# Mutations in a minibinder for an aminomethyltransferase family protein

The target is an aminomethyltransferase family protein from Pseudomonadota, possibly a single domain of it.

Target sequence: MVARSQYRGTIKRRTVLAHTAQAHAGVEVFHSEDPNQPCGMVVNAAAAPEGGVDCLVQLKLGALDTGSVHVGSPHGPTLAFLPLPYPLPAQTP

Starting binder sequence: SPREQIERLFDNAERVMLEAIKGMSPKDRKKVLEGHREADKRFNAAKTASDKLKVAAELLEHFPQMMGDEVIQRILNGQ

All structures and mutation effects here come from computational prediction, not measurement.

## Tryptophan in place of Ser50, phenylalanine in place of Leu60

The starting binder is the first reference. On its third helix, Ser50 hydrogen-bonds to target Asp54, and Leu60 grazes target Thr15 and Leu56. Is binding preserved with tryptophan and phenylalanine in their respective places?

Prediction: No, it is greatly reduced, and the model finds no reliable binding arrangement. Crowding or loss of the serine's hydrogen bond could be responsible, but neither mutation can be singled out.

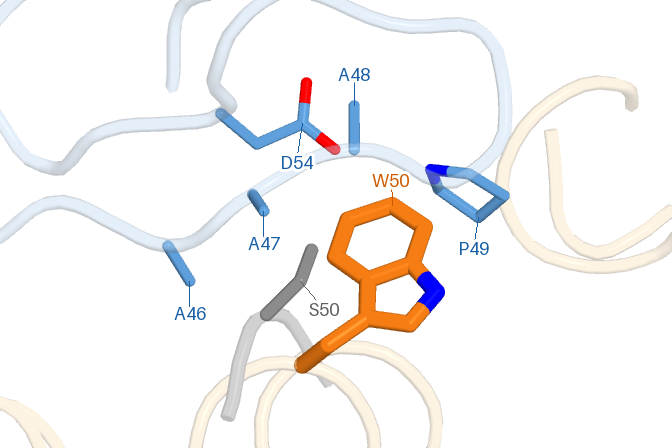
Tryptophan (orange) in place of binder Ser50 (gray), with target Ala46 to Pro49 and Asp54 (blue). Only one of the repeated predictions is pictured each time, with dashes for its possible hydrogen bonds; the description keeps to bonds found in a majority of the models.

## Phenylalanine in place of Leu76

Leu76, on the binder's fourth helix, rests against target Val43. Does phenylalanine here strengthen binding?

Prediction: No, binding gets weaker. The ring reaches target Thr15 as well as Val43, while binder Asp69 loses its salt bridge to target Lys12. The extra bulk may shift the helix.

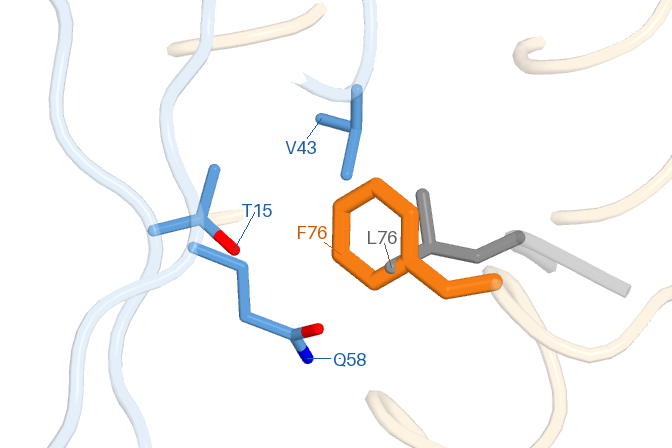
Phenylalanine in place of binder Leu76, with target Thr15, Val43 and Gln58.

## Arginine in place of Gln5

Gln5, on the binder's first helix, only brushes target Ala25 and Asn44. What does arginine here do to affinity?

Prediction: It lowers it sharply, leaving the complex uncertain. A long, positive side chain may suit this edge poorly, though such faint original contacts hardly explain the drop.

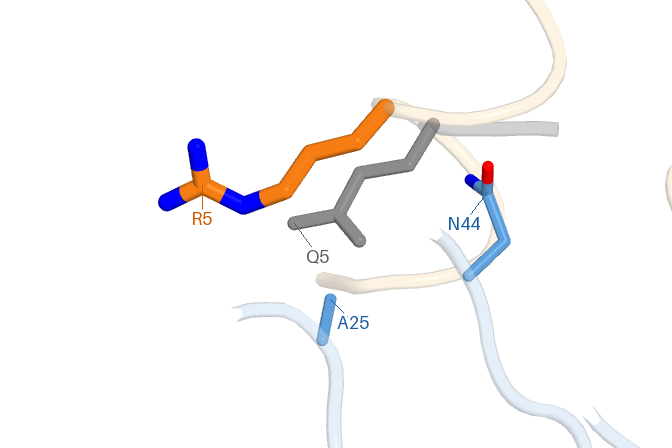
Arginine in place of binder Gln5, overlaid on the reference pose, with target Ala25 and Asn44.

## Glutamate in place of Lys54

The binder's Lys54, on helix 3, lies against target Leu17 and forms a salt bridge with target Asp54. Is binding preserved with glutamate here?

Prediction: No, it is much reduced, and no dependable complex emerges. Reversing the charge probably turns attraction to the aspartate into repulsion.

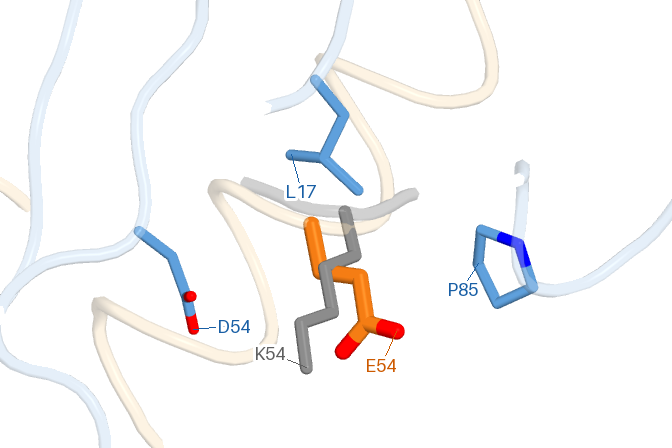
Glutamate in place of binder Lys54, overlaid on the reference pose, with target Leu17, Asp54 and Pro85.

## Tryptophan in place of Lys31, tyrosine in place of Lys54

Binder Lys31, on helix 2, has no consistent target contact, while Lys54 meets target Leu17 and Asp54. Do tryptophan at 31 and tyrosine at 54 strengthen binding?

Prediction: No, binding gets far weaker, and the binder's placement is unclear. Tyrosine, like glutamate, cannot supply the lysine's salt bridge, although the tryptophan may also contribute.

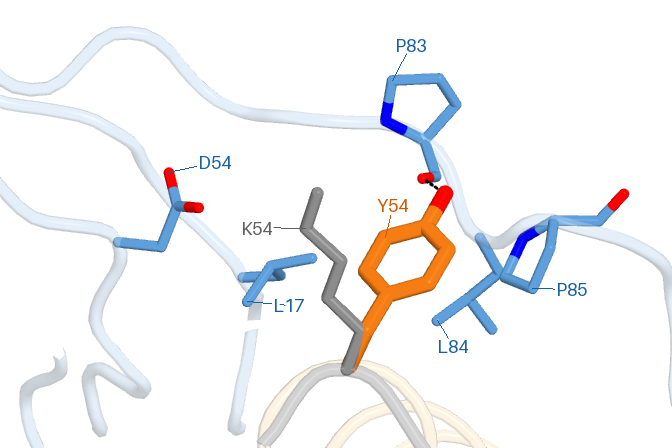
Tyrosine in place of binder Lys54, with target Leu17, Asp54 and Pro83 to Pro85.

## Isoleucine in place of Pro2

Pro2, at the start of the binder's first helix, lightly touches target Ala45. How does isoleucine here affect affinity?

Prediction: It lowers it greatly, with no trustworthy docking. The contacts do not explain this, but proline often suits a helix's first turn and may help shape this end.

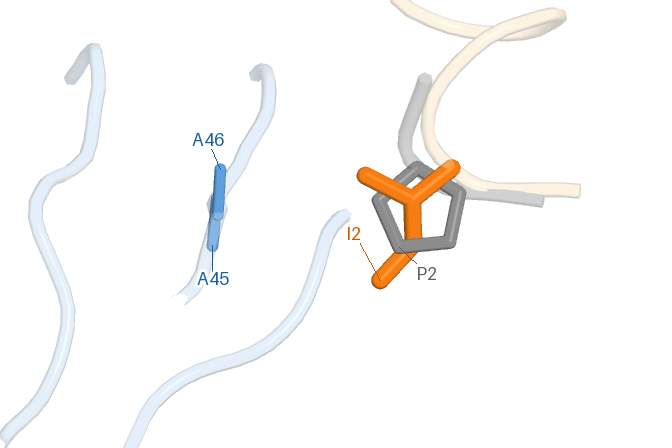
Isoleucine in place of binder Pro2, with target Ala45 and Ala46.

## Alanine in place of Ser50

The hydroxyl of binder Ser50 can donate a hydrogen bond, and its partner here is target Asp54. Is binding preserved in the alanine variant?

Prediction: No, it falls steeply, and the model cannot place the binder reliably. Alanine adds no bulk, so the missing hydrogen bond is the likely cause, a loss the earlier tryptophan variant would share.

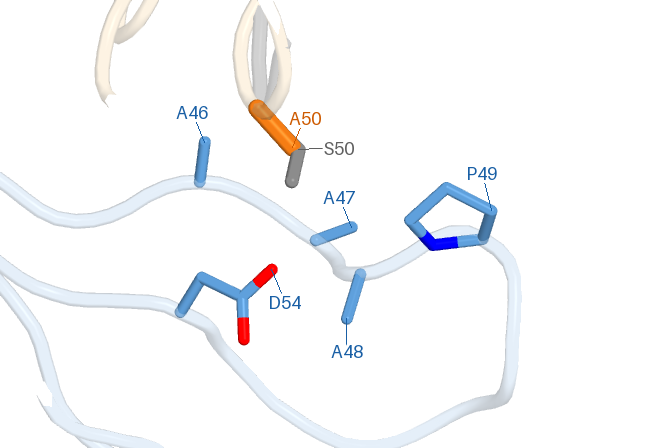
Alanine in place of binder Ser50, with target Ala46 to Pro49 and Asp54.

## Methionine in place of Leu53

Binder Leu53, on helix 3, nestles among target Asn44, Ala45, Cys55 and Leu56. Does methionine here strengthen binding?

Prediction: No, binding gets much weaker, with no well-defined complex. Methionine is also hydrophobic, so this spot probably depends on leucine's compact, branched shape.

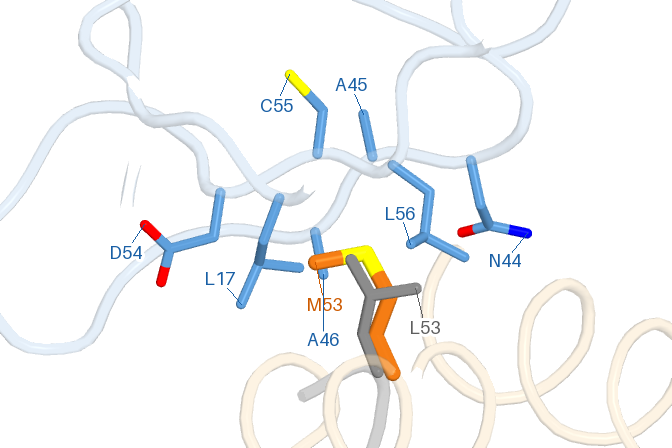
Methionine in place of binder Leu53, with target Leu17, Asn44 to Ala46 and Asp54 to Leu56.

## Glutamate in place of Gln73

Gln73, on the binder's fourth helix, hydrogen-bonds to target Gln58. What does glutamate here do to affinity?

Prediction: It raises it, and this variant becomes the reference. Glutamate, similar in shape and able to accept a hydrogen bond, keeps the link to Gln58. With the partner unchanged, the contacts leave the gain unexplained.

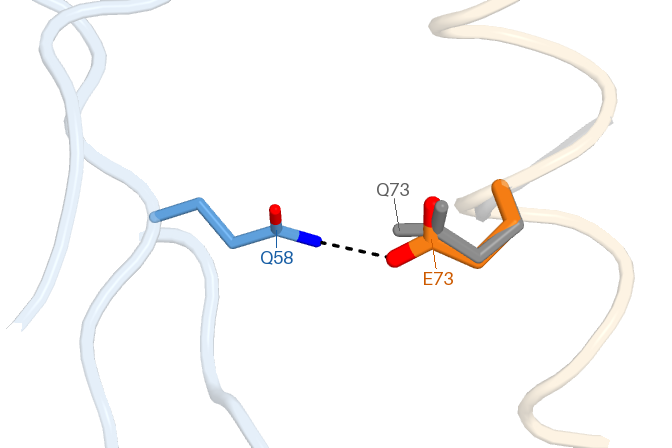
Glutamate in place of binder Gln73, with target Gln58.

## Phenylalanine in place of Leu53

In the new reference, binder Leu53 sits against target Asn44, Cys55 and Leu56. Is binding preserved with phenylalanine here?

Prediction: No, it is greatly reduced, and the docking becomes unreliable. Together with the methionine result, this suggests that a close fit matters more here than hydrophobicity alone.

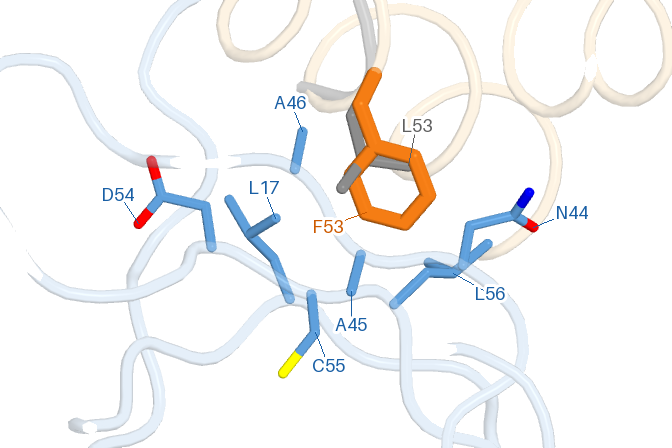
Phenylalanine in place of binder Leu53, overlaid on the reference pose, with target Leu17, Asn44 to Ala46 and Asp54 to Leu56.

## Glutamate in place of Gln5, leucine in place of Glu58

Binder Gln5 skims target Ala25 and Asn44. Binder Glu58, on helix 3, lies along target Tyr86, Pro87 and Leu88, hydrogen-bonding to the Leu88 backbone. Do glutamate at 5 and leucine at 58 strengthen binding?

Prediction: Yes, binding strengthens, and both mutations join the reference. Glu5 keeps the same faint contacts, while Leu58 meets target Pro85, Tyr86 and Leu88. Binder Glu38 and Ala57 pick up target Leu88 and Leu56, respectively, though binder Asp69 loses its bridge to target Lys12. Leucine plausibly suits this largely nonpolar loop, but neither mutation is tried alone.

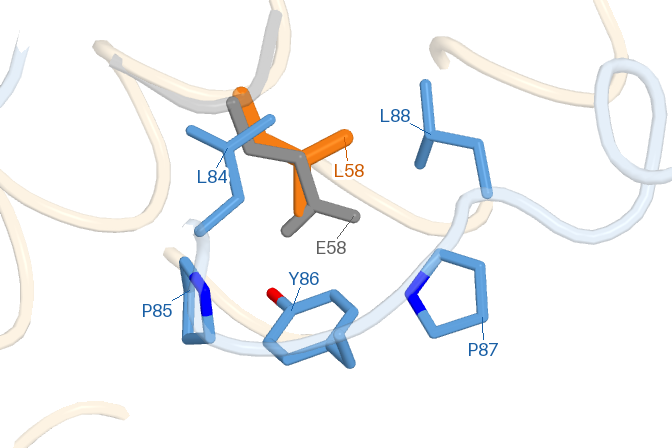
Leucine in place of binder Glu58, with target Leu84 to Leu88.

## Methionine in place of Ala13

Ala13, on the binder's first helix, makes no lasting contact with the target. How does methionine here affect affinity?

Prediction: It lowers it. Methionine makes no lasting contact either, but helix 3 changes: Leu53 gains packing against target Asp54, Ser50 loses it, and Ala57 leaves target Leu56. The larger side chain may disturb how the binder's helices fit together.

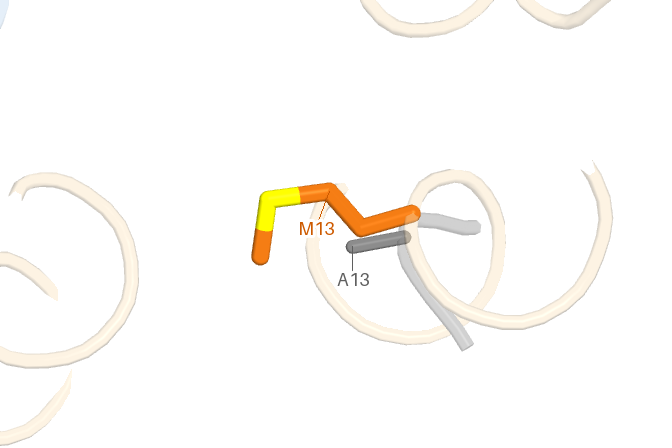
Methionine in place of binder Ala13, with no target residue near enough to show.

## Arginine in place of Pro64

Pro64, late in the binder's third helix, has no regular target partner. Is binding preserved with arginine here?

Prediction: It is preserved and greatly improved, making this variant the reference. Arg64 lies against target Arg14 despite their like charges. Binder Ile6, Glu61 and His62 gain contacts with target Asn44, Leu88 and Pro89, respectively. Glu61 loses its salt bridge to Arg14, and the recently gained Glu38 and Ala57 contacts disappear.

Arginines can stack their flat ends, and removing a proline may let the helix settle better. Either could account for the gain.

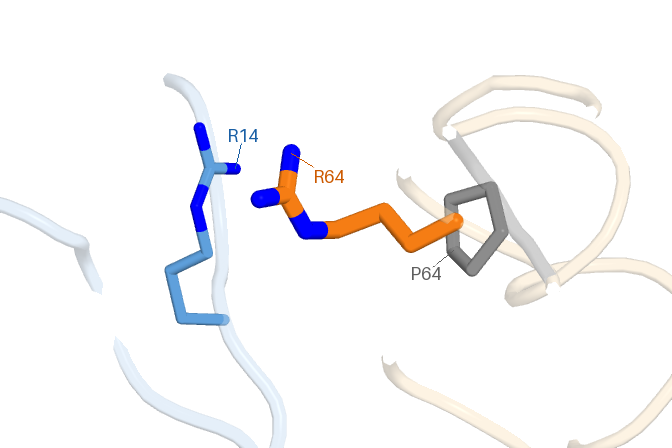
Arginine in place of binder Pro64, with target Arg14.

## Valine in place of Ile6

Binder Ile6, on helix 1, leans on target Asn44. Does valine here strengthen binding?

Prediction: No, binding stays about the same, so Ile6 remains. The shorter valine scarcely reaches Asn44, while binder Pro2 gains contact with target Ala46, perhaps compensating.

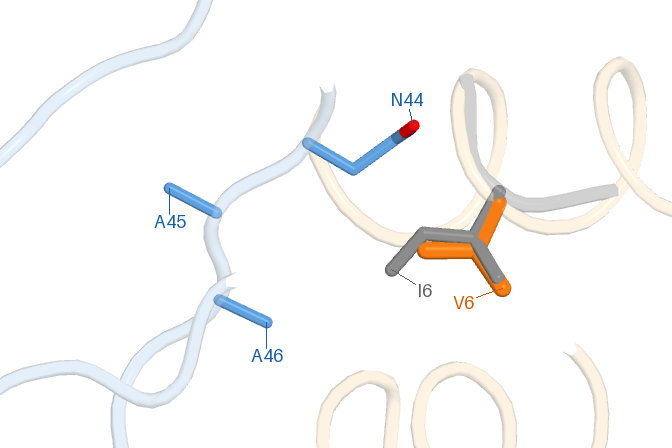
Valine in place of binder Ile6, with target Asn44, Ala45 and Ala46.

## Leucine in place of His62

Binder His62, on helix 3, rests on target Pro89. What does leucine here do to affinity?

Prediction: It leaves it about unchanged, and the reference keeps His62. Leucine also covers Pro89, suggesting that histidine's polar groups are dispensable. Binder Gln65 gains a hydrogen bond to target Gln91, while binder Glu61 leaves target Leu88.

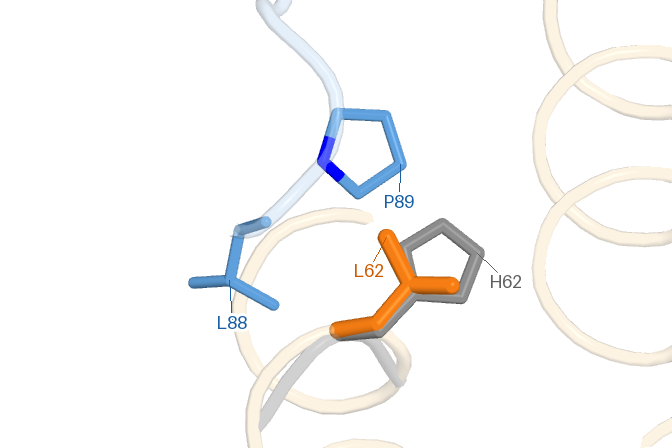
Leucine in place of binder His62, with target Leu88 and Pro89.

## Arginine in place of Glu38, methionine in place of Gln65

Binder Glu38, on helix 2, lies against target Tyr86, and Gln65, on helix 3, grazes target Leu88. Is binding preserved with arginine at 38 and methionine at 65?

Prediction: Yes, it is essentially preserved, but neither mutation is kept. Arg38 finds no stable partner, Met65 only brushes target Leu88 and Gln91, and binder Leu58 loses target Pro85. Both positions seem peripheral, though opposing effects could cancel.

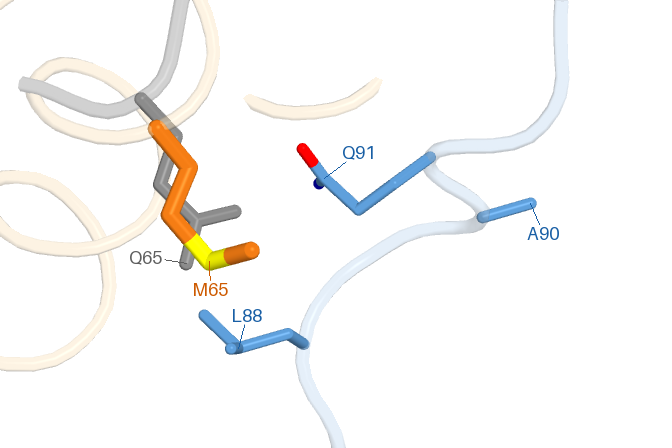
Methionine in place of binder Gln65, with target Leu88, Ala90 and Gln91.

## Asparagine in place of Arg42

Binder Arg42, on helix 2, also lies against target Tyr86. Does asparagine here strengthen binding?

Prediction: No, binding stays about the same, and Arg42 is retained. Asparagine keeps the contact and adds a hydrogen bond to the tyrosine, so positive charge appears unnecessary here.

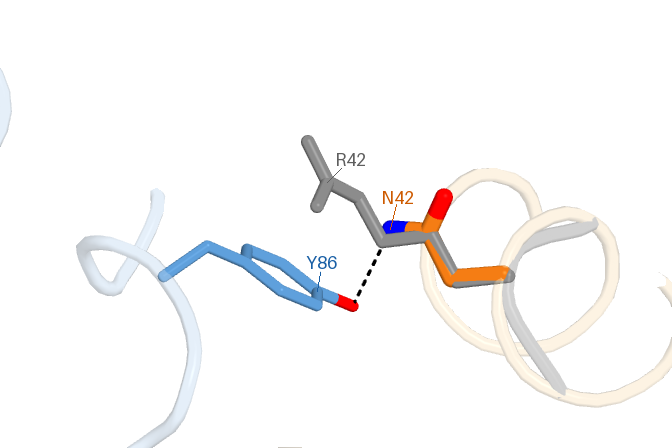
Asparagine in place of binder Arg42, with target Tyr86.

## Aspartate in place of Glu61, asparagine in place of Glu73

Binder Glu61, on helix 3, touches target Leu84 and Leu88, while Glu73 hydrogen-bonds to target Gln58. How do aspartate at 61 and asparagine at 73 affect affinity?

Prediction: They leave it about unchanged, so the reference stands. Asp61 keeps only Leu84, and Asn73 still bonds to Gln58, suggesting that this link needs no charge.

Binder Glu38 trades target Tyr86 for Leu88 and Pro89, and binder Ala39 also reaches Leu88. Binder Leu58 and Ser50 lose packing against target Tyr86 and Asp54, respectively. These gains and losses may balance.

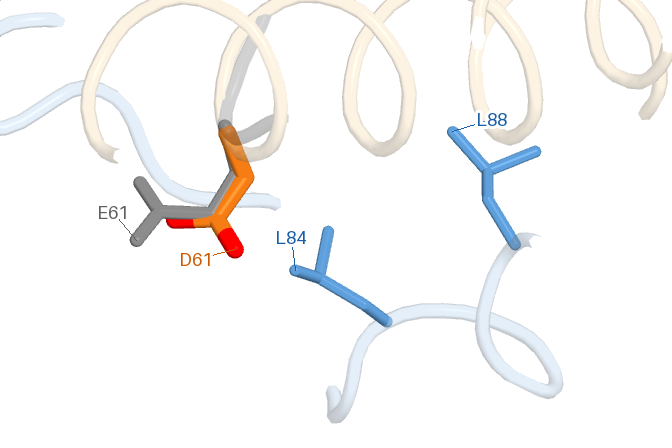
Aspartate in place of binder Glu61, with target Leu84 and Leu88.

## The resulting binder

The best design has glutamate in place of Gln5, leucine in place of Glu58, arginine in place of Pro64 and glutamate in place of Gln73. It is predicted to bind far better than the starting binder, through a confidently modelled interface.

Final binder sequence: SPREEIERLFDNAERVMLEAIKGMSPKDRKKVLEGHREADKRFNAAKTASDKLKVAALLLEHFRQMMGDEVIERILNGQ

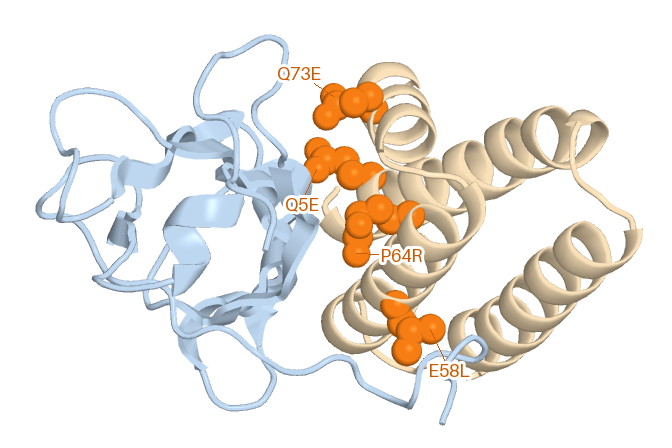
The final complex, with the target pale blue, the binder pale orange and the mutated side chains as orange spheres.

## What does this target want from a binder?

The predictions favor an interface built on the binder's third helix. Ser50 offers a small hydroxyl and Lys54 a positive charge to target Asp54, while Leu53 fits against target Asn44, Cys55 and Leu56. Every variant that alters one of these binder residues has much weaker predicted binding, even with conservative replacements.

Further along, the predictions favor arginine over proline at binder position 64, beside target Arg14. They also favor nonpolar Leu58 against the target loop from Leu84 to Leu88, though only as tested together with Glu5. On helix 4, they favor leucine over phenylalanine at 76, against target Val43, and a hydrogen-bonding residue at 73 for target Gln58, with glutamate ahead of glutamine. Binder Asp69 bridges to target Lys12 and Arg14 in the final model, but is never itself mutated.

Binder positions 6, 38, 42, 61, 62 and 65 tolerate the changes tried, with no clear predicted gain. On helix 1, the predictions argue against isoleucine at 2, arginine at 5 and methionine at 13, even though the original residues there have little or no contact with the target.